Student: The target is rRNA adenine N(6)-methyltransferase from Fungi incertae sedis.

Target sequence: MSALPRLPSIRELIKLYGLTAKSQLSQNFILDKNITDKIVKTAHVTDKTPLVVEVGPGPGLLSRSILDAGARRVIAVEKDDRFIPTLHQLSEASGNRFEVIQGNMLTINHQDIIEKAAVTSPEHLQPLHIMGNLPFNVASPLLLQWLHQQAGQQGLFGMKSDIWMTLMFQKEVGDRIAADISTSKRGRLAVMAQSLCHVKEVYKVPATIFVPKPKVDASVVQLRPKPFFTDAKDMPGTYMALENILRFYFTKRRKTMGHITKRLGKELDAFTPLLVEQVESMVDFKARPEDIPTEQFCDLAKLLYKHDIVELPLI

Starting minibinder: MTFFEFFLSQLNPEGQKKLLDAAKEKAGTSDPDDFDPDDDPEELMNFMLEKSGLTDAEELDLI

Here is the predicted structure of the unmutated complex.
């Protein structure tokens, strides 16, 4: 794998081409190579990594760190057309190991990424990676969308290799994604993520590292897939049931599991007294939703899916 | 399902109302041919957060 040639600094490229952050695009750049190198090392990108999909490379500093780590292919998705010429220069310098698609990761057809990547590595031997500094305003719903795609084996998540995600969130959001049971940060987001992935906050990035400086610190969160908790054919429906259960229970998080479950039995005829008894055998009715381990919510989702109870009343 | 539809589905009723009200306001102040929240859901989210004074979706209690 060839090393990158000497390139202008990212700060020089920004100055030369007027590539300043735009607030209407929610742009906050990391311009310190030591930090982007640390993020990539924490992600465990190596010279055996077949593909990294980078979300929003901006001027390309994280992109350079990914290439320096030896990633064999990097496909970046960049919305801001001002960066495209600079990113094409990086593509040329990398011998086309790096390539950019002008597009919005929120709306892009994942097949366009897959076709451009043309990964030929032996299946299942090496993880693929998704990495990026997501726009903080959409990072949580984007993660939830990707988790649903993982459950459905859709788009990028339909590729045969596991996908390791290393994503930057506002610290408060990262804390919620990785929240332990019986903590105030634990909620729907934690259970949704932890039901499909091993989740770890691997690096905390001070706000002062970004240009322009955001209001809050960031957290780098690593998500690595777990085996599905039910058969793959049932996984999309079961995951939808899990989400609906979590919304019902966590909107009532100050109540006990017993109170919430009995209320569900009163509000939904299909949730029979027998099902209430089965739930009592599965979870501690005296505990609150935040005290319930992820796997117990997964078991509840499987129970409800088996009985065709996917939609729950929301108040 | 578009990202906008998915995002809307993740919100509680108050968040859904805020998002739909923001979409209506944005459409009313934009060229109808240029505004499509399915093409740029981030623009709508930014508009909603700026109008509310919040910095991300979690502060709106949308999940």
């Amino acid at each position: 794998m060839s090393a990158l040639p000497r390139l202008p600094s990212i700060r020089e490229l920004i100055k030369l081409y007027g590539l300043t952050a735009k607030s209407q695009l929610s742009q906050n750049f990391i311009l310190d190579k030591n930090i982007t190198d640390k993020i990539v090392k924490t992600a465990h990108v190596t010279d055996k990594t077949p593909l990294v999909v980078e979300v929003g490379p901006g001027p390309g500093l994280l992109s350079r760190s990914i290439l320096d780590a030896g990633a064999r292919r990097v496909i970046a998705v960049e919305k801001d057309d001002r960066f495209i010429p600079t990113l094409h220069q990086l593509s040329e310098a990398s011998g086309n190991r790096f390539e950019v698609i002008q597009g919005n990761m929120l709306t892009i057809n994942h097949q366009d990424i897959i076709e451009k990547a043309a990964v030929t590595s032996p299946e299942h031997l090496q993880p693929l990676h998704i990495m990026g500094n997501l726009p903080f305003n959409v990072a949580s719903p984007l993660l939830l969308q990707w988790l649903h795609q993982q459950a459905g084996q859709q788009g990028l998540f339909g590729m045969k290799s596991d996908i390791w995600m290393t994503l930057m969130f506002q610290k408060e959001v990262g804390d919620r994604i990785a929240a332990d049971i019986s903590t105030s940060k634990r909620g729907r987001l934690a259970v949704m993520a932890q039901s499909l992935c091993h989740v770890k906050e691997v690096y905390k990035v001070p706000a002062t590292i970004f240009v322009p400086k955001p209001k809050v610190d960031a957290s780098v969160v690593q998500l690595r897939p777990k085996p599905f908790f039910t058969d793959a054919k049932d996984m999309p429906g079961t995951y939808m049931a899990l989400e609906n259960i979590l919304r019902f229970y966590f909107t009532k998080r100050r109540k006990t599991m017993g109170h919430i479950t009995k209320r569900l039995g009163k509000e939904l005829d299909a949730f029979t007294p027998l099902l209430v008894e089965q739930v009592e055998s599965m979870v501690d009715f005296k505990a609150r939703p935040e005290d319930i381990p992820t796997e117990q919510f997964c078991d509840l989702a499987k129970l409800l899916y088996k009985h065709d109870i996917v939609e729950l009343p929301l108040i | 399902m578009t990202f906008f539809e998915f995002f809307l589905s993740q919100l509680n009723p108050e968040g859904q109302k805020k998002l739909l009200d923001a979409a209506k306001e944005k459409a009313g102040t934009s060229d109808p041919d240029d505004f499509d929240p399915d093409d740029d859901p981030e623009e709508l989210m930014n508009f909603m957060l700026e109008k509310s004074g919040l910095t991300d979706a979690e502060e709106l209690d949308l999940i």

Tutor: All structures and binding effects here are computed predictions, not measurements.

Student: The first step is F3→K in the binder. Would this variant bind less well than the starting design?

Tutor: Yes, it is predicted to bind less well. F3, in helix 1, nestles against target L106, V138, P141, L142 and Q145. The variant cannot be placed reliably, but this largely nonpolar patch probably disfavors a charge.

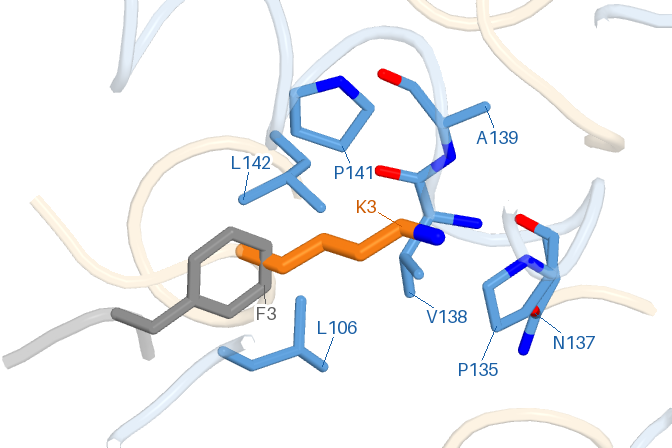
F3→K overlaid on the earlier pose, with the old side chain gray, the new one orange, and target residues including L106, V138 and P141 blue. Throughout, dashed lines are the polar contacts of just the one model drawn; the text goes by what most predictions agree on, which may be fewer bonds.

Student: Pick the word for binding after D40→E/N46→I: stronger or weaker?

Tutor: Weaker, by prediction. In helix 3, D40 forms a salt bridge with target K79, while N46 hydrogen-bonds to target N137 and the Q24 backbone. Isoleucine's side chain cannot make those bonds, though either substitution could be responsible.

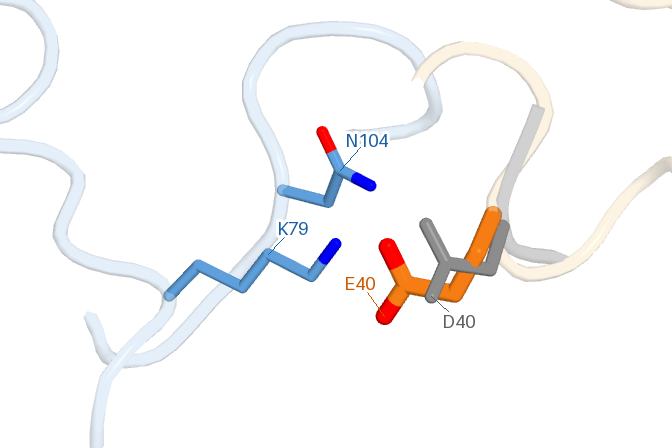
D40→E overlaid on the earlier pose, near target K79 and N104.

Student: Is binding lower or higher after S9→Y/Q10→K?

Tutor: Much lower, as modelled. In helix 1, S9 has a backbone hydrogen bond with target R247, and Q10 bonds to target R188 and E243. Lysine near R188 may be repelled, or tyrosine may crowd the site.

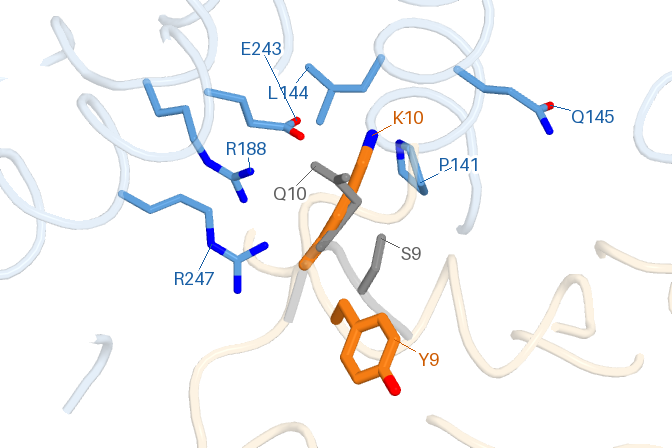
S9→Y/Q10→K overlaid on the earlier pose, near target R188, E243 and R247.

Student: Is E42→S a stronger or weaker binder than the parent sequence, our best so far?

Tutor: A weaker one, in the prediction. E42, in helix 3, pairs with target K79 and rests against P135. Serine is short and neutral, so losing the salt bridge plausibly costs this design.

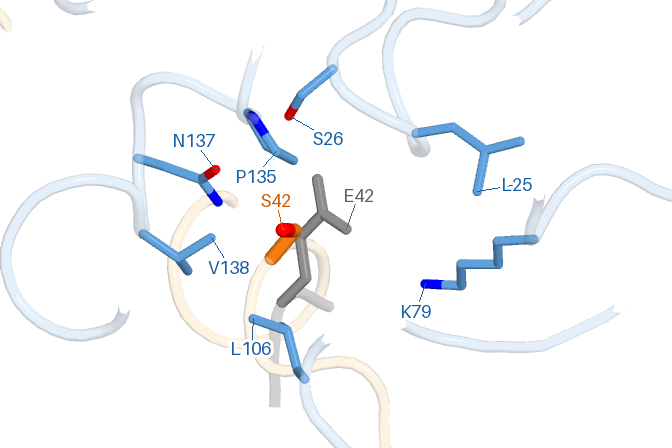
E42→S overlaid on the earlier pose, near target K79, P135 and N137.

Student: Would F3→Y bind less well?

Tutor: Yes, predicted binding falls. Tyrosine keeps the ring but adds a hydroxyl. Its placement is uncertain, yet alongside the lysine result this suggests that the patch around target L106 and L142 prefers a nonpolar partner.

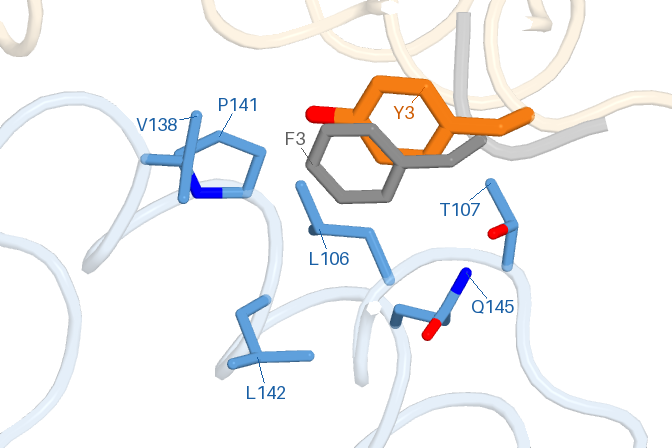
F3→Y beside target L106, P141, L142 and Q145.

Student: Stronger or weaker for N46→D?

Tutor: Weaker, as computed. Aspartate is about asparagine's size, but adds a charge and cannot donate a side-chain hydrogen bond. That probably suits target N137 and the Q24 backbone less well.

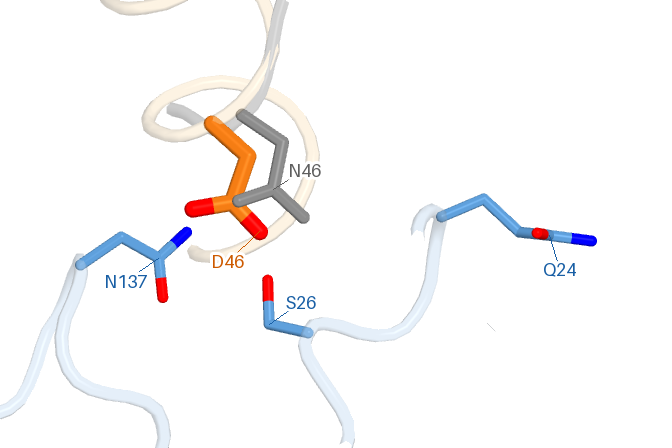
N46→D overlaid on the earlier pose, near target Q24, S26 and N137.

Student: Is binding lower or higher after E59→Y?

Tutor: Higher, by prediction, so this becomes the parent sequence. E59, in helix 4, has no lasting target contact, whereas tyrosine lies against target P141. Rings stack well on proline, which may explain the gain. Binder Q10 also gains a backbone hydrogen bond with target R247, while binder P41 and N46 lose their respective contacts with target L106 and Q24.

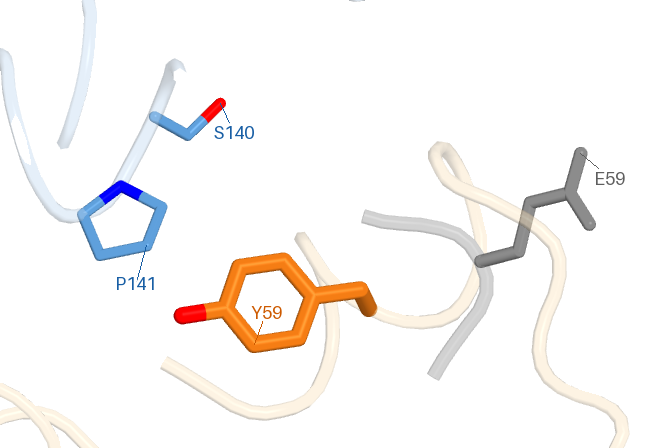
E59→Y beside target S140 and P141.

Student: Does N46→Y make a stronger or weaker binder than this parent sequence?

Tutor: A far weaker one, as modelled. N46 still hydrogen-bonds to target N137, and a bulky ring probably cannot fit where that small amide does.

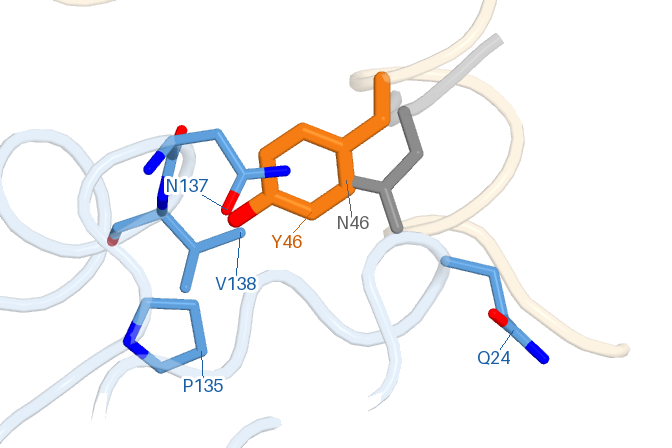
N46→Y overlaid on the earlier pose, near target Q24, P135 and N137.

Student: Would L11→Y/D56→H bind less well?

Tutor: Yes, that is the prediction. L11, in a loop, only grazes target R247. D56, in helix 4, touches target F136 and hydrogen-bonds to Q170. Histidine might disturb that bond, but without a dependable structure the cause stays open.

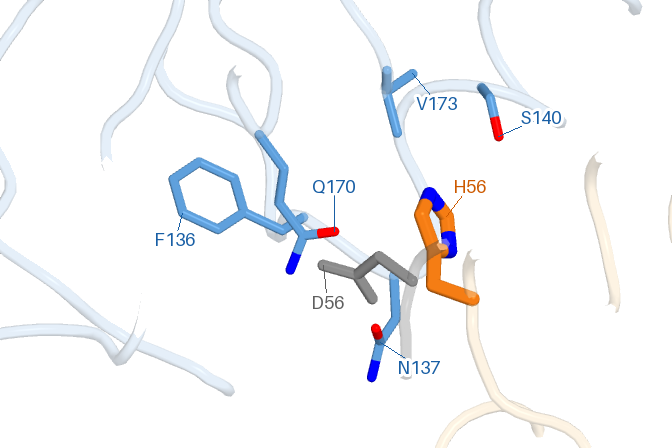
D56→H beside target F136, N137 and Q170.

Student: Stronger or weaker for N46→D/D56→M?

Tutor: Weaker, as computed. Both original side chains hydrogen-bond, to target N137 and Q170 respectively. Since N46→D is unfavorable alone in the starting design, this step says little about methionine.

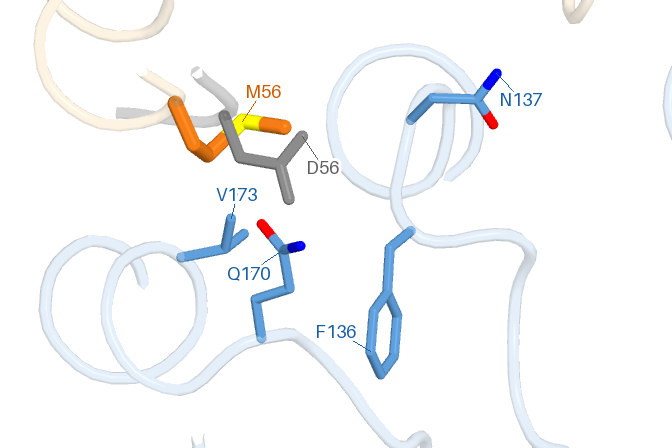
D56→M beside target F136, Q170 and V173.

Student: Is binding lower or higher after F6→M/E42→D?

Tutor: Predicted binding is much lower. F6, in helix 1, lies against target L144, Q145 and H148, while E42 now reaches target K79, N104 and L106. Methionine lacks the flat ring and aspartate has less reach; either could matter.

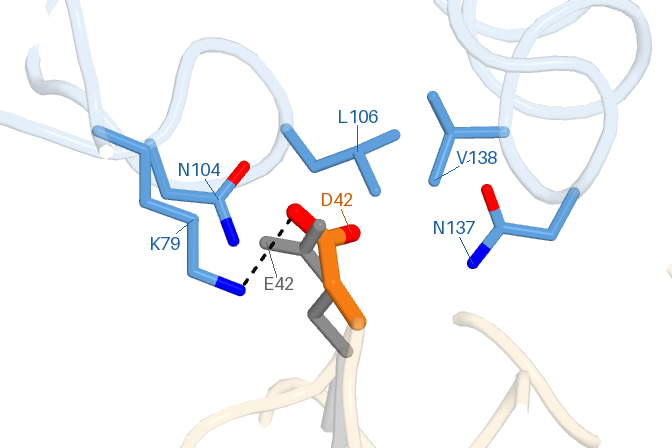
E42→D beside target K79, N104 and L106.

Student: Which describes P41→F/D56→M: a stronger binder or a weaker one?

Tutor: A far stronger one, by prediction, and it becomes the parent sequence. P41, in helix 3, touches only target T107, but phenylalanine reaches target L106, V138 and P141. M56 gives up the hydrogen bond to target Q170 and settles against Q170 and V173. Both probably bury more nonpolar surface, though neither earns the credit alone. Binder D38, D39 and M45 gain contacts with target T107, K79 and N137, respectively. Binder Q10, E42 and Y59 lose theirs with target R247, L106 and P141.

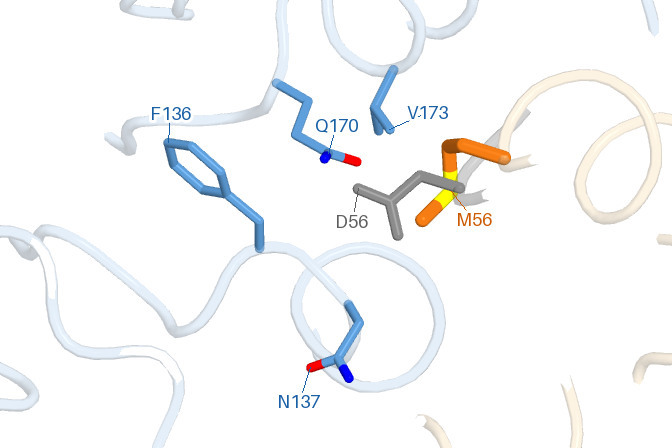
D56→M beside target N137, Q170 and V173.

Student: Would F3→D bind less well?

Tutor: Yes, far less well, as modelled. F3 still covers target L106, P141, L142 and Q145. Aspartate removes the ring and presumably puts a charge where shedding water is costly.

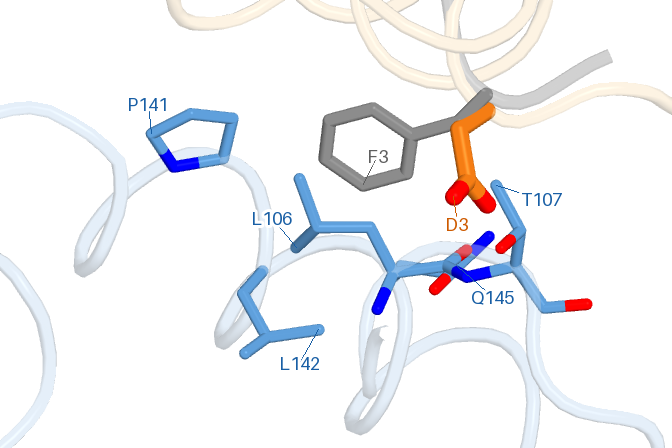
F3→D overlaid on the earlier pose, near target L106, P141 and L142.

Student: Stronger or weaker for F6→V/F7→D?

Tutor: Much weaker, in the prediction. In helix 1, F6 meets target L144, Q145 and H148, and F7 meets target P141. Replacing both rings with smaller groups, one charged, probably strips away hydrophobic packing.

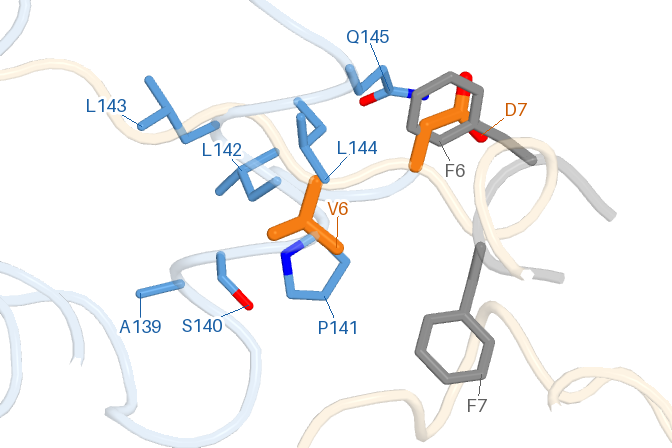
F6→V/F7→D overlaid on the earlier pose, near target P141, L144 and Q145.

Student: Is binding lower or higher after S9→K/E42→S?

Tutor: Higher, as computed, and both substitutions enter the parent sequence. K9 keeps the backbone bond with target R247. S42 trades the salt bridge to target K79 for hydrogen bonds with target S26 and N137. Binder F7, D39 and M56 gain contacts with target L144, N104 and P141, respectively, while binder Q10, L11 and L60 lose those with target E243, R247 and E172. Since E42→S alone is unfavorable in the starting design, the difference may come from K9 or from the intervening substitutions.

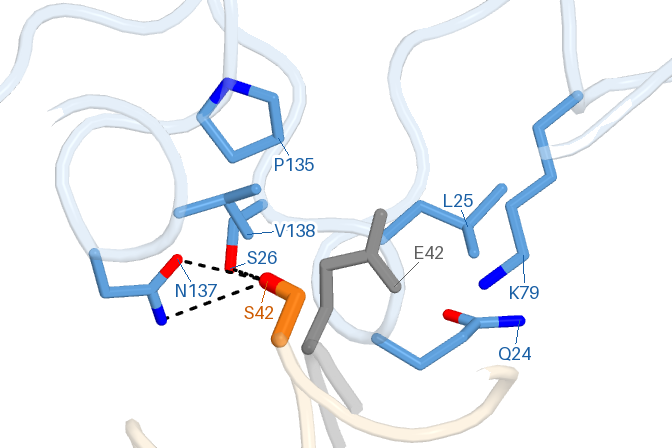
E42→S beside target S26, K79 and N137.

Student: Is L60→I a stronger binder or a weaker one?

Tutor: Neither; predicted binding is about equal, so the parent sequence stays. In helix 4, both side chains touch target S140 and V173. Isoleucine adds target R176 and L189, but binder S42 loses its bond to target S26, and binder I63 leaves target L189. These changes may cancel.

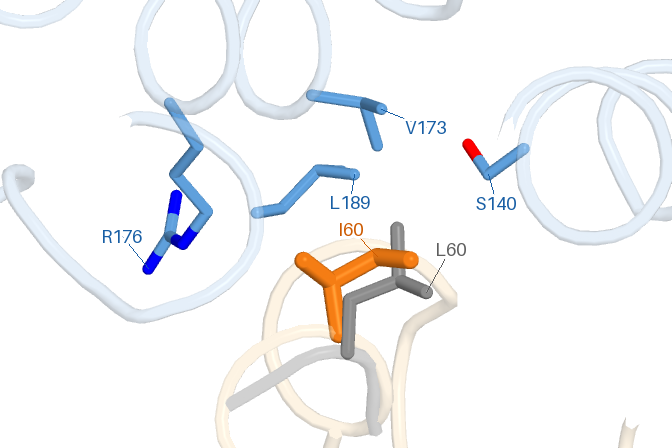
L60→I beside target S140, V173, R176 and L189.

Student: Would Q16→Y/S42→H bind less well?

Tutor: Yes, far less well, by prediction. Q16, in helix 2, has no persistent target contact, while S42 bonds to target S26 and N137. Histidine may be too large there, though an effect of tyrosine cannot be excluded.

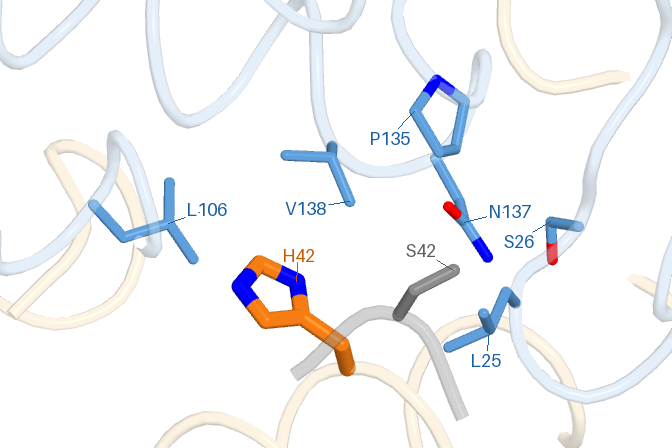
S42→H overlaid on the earlier pose, near target S26, P135 and N137.

Student: Which design is best overall?

Tutor: The one carrying S9→K/P41→F/E42→S/D56→M/E59→Y. It is predicted to bind far better than the start, with a confidently modelled interface.

Final sequence: MTFFEFFLKQLNPEGQKKLLDAAKEKAGTSDPDDFDPDDDFSELMNFMLEKSGLTMAEYLDLI

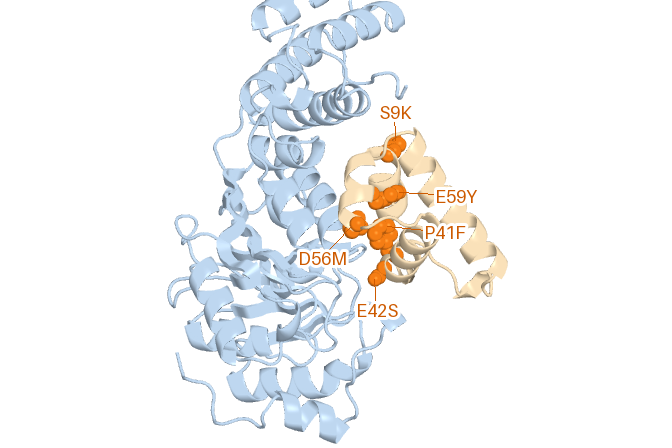
The final complex, with the target pale blue, the binder pale orange and the substituted side chains as orange spheres.

Student: What does this target want from a binder?

Tutor: The predictions favor phenylalanines at binder positions 3, 6, 7 and 41, covering target L106 and the helical surface from P141 to H148. The evidence is clearest at position 3, where even tyrosine falls short. Nonpolar M56 and leucine or isoleucine at 60 extend the cover toward target V173. Y59 helps when introduced, although its contact does not persist.

Around that core, they favor compact hydrogen-bonding groups facing target S26 and N137: asparagine at binder 46 and, in the final context, serine at 42. Binder Q10 bonds to target R188, and binder D61, never varied, forms a salt bridge with target R176.

They disfavor charges in place of the helix 1 rings, aspartate or tyrosine at 46, and possibly bulk at 42. Preferences drawn from paired substitutions remain tentative, because the same substitution can fare differently in different company.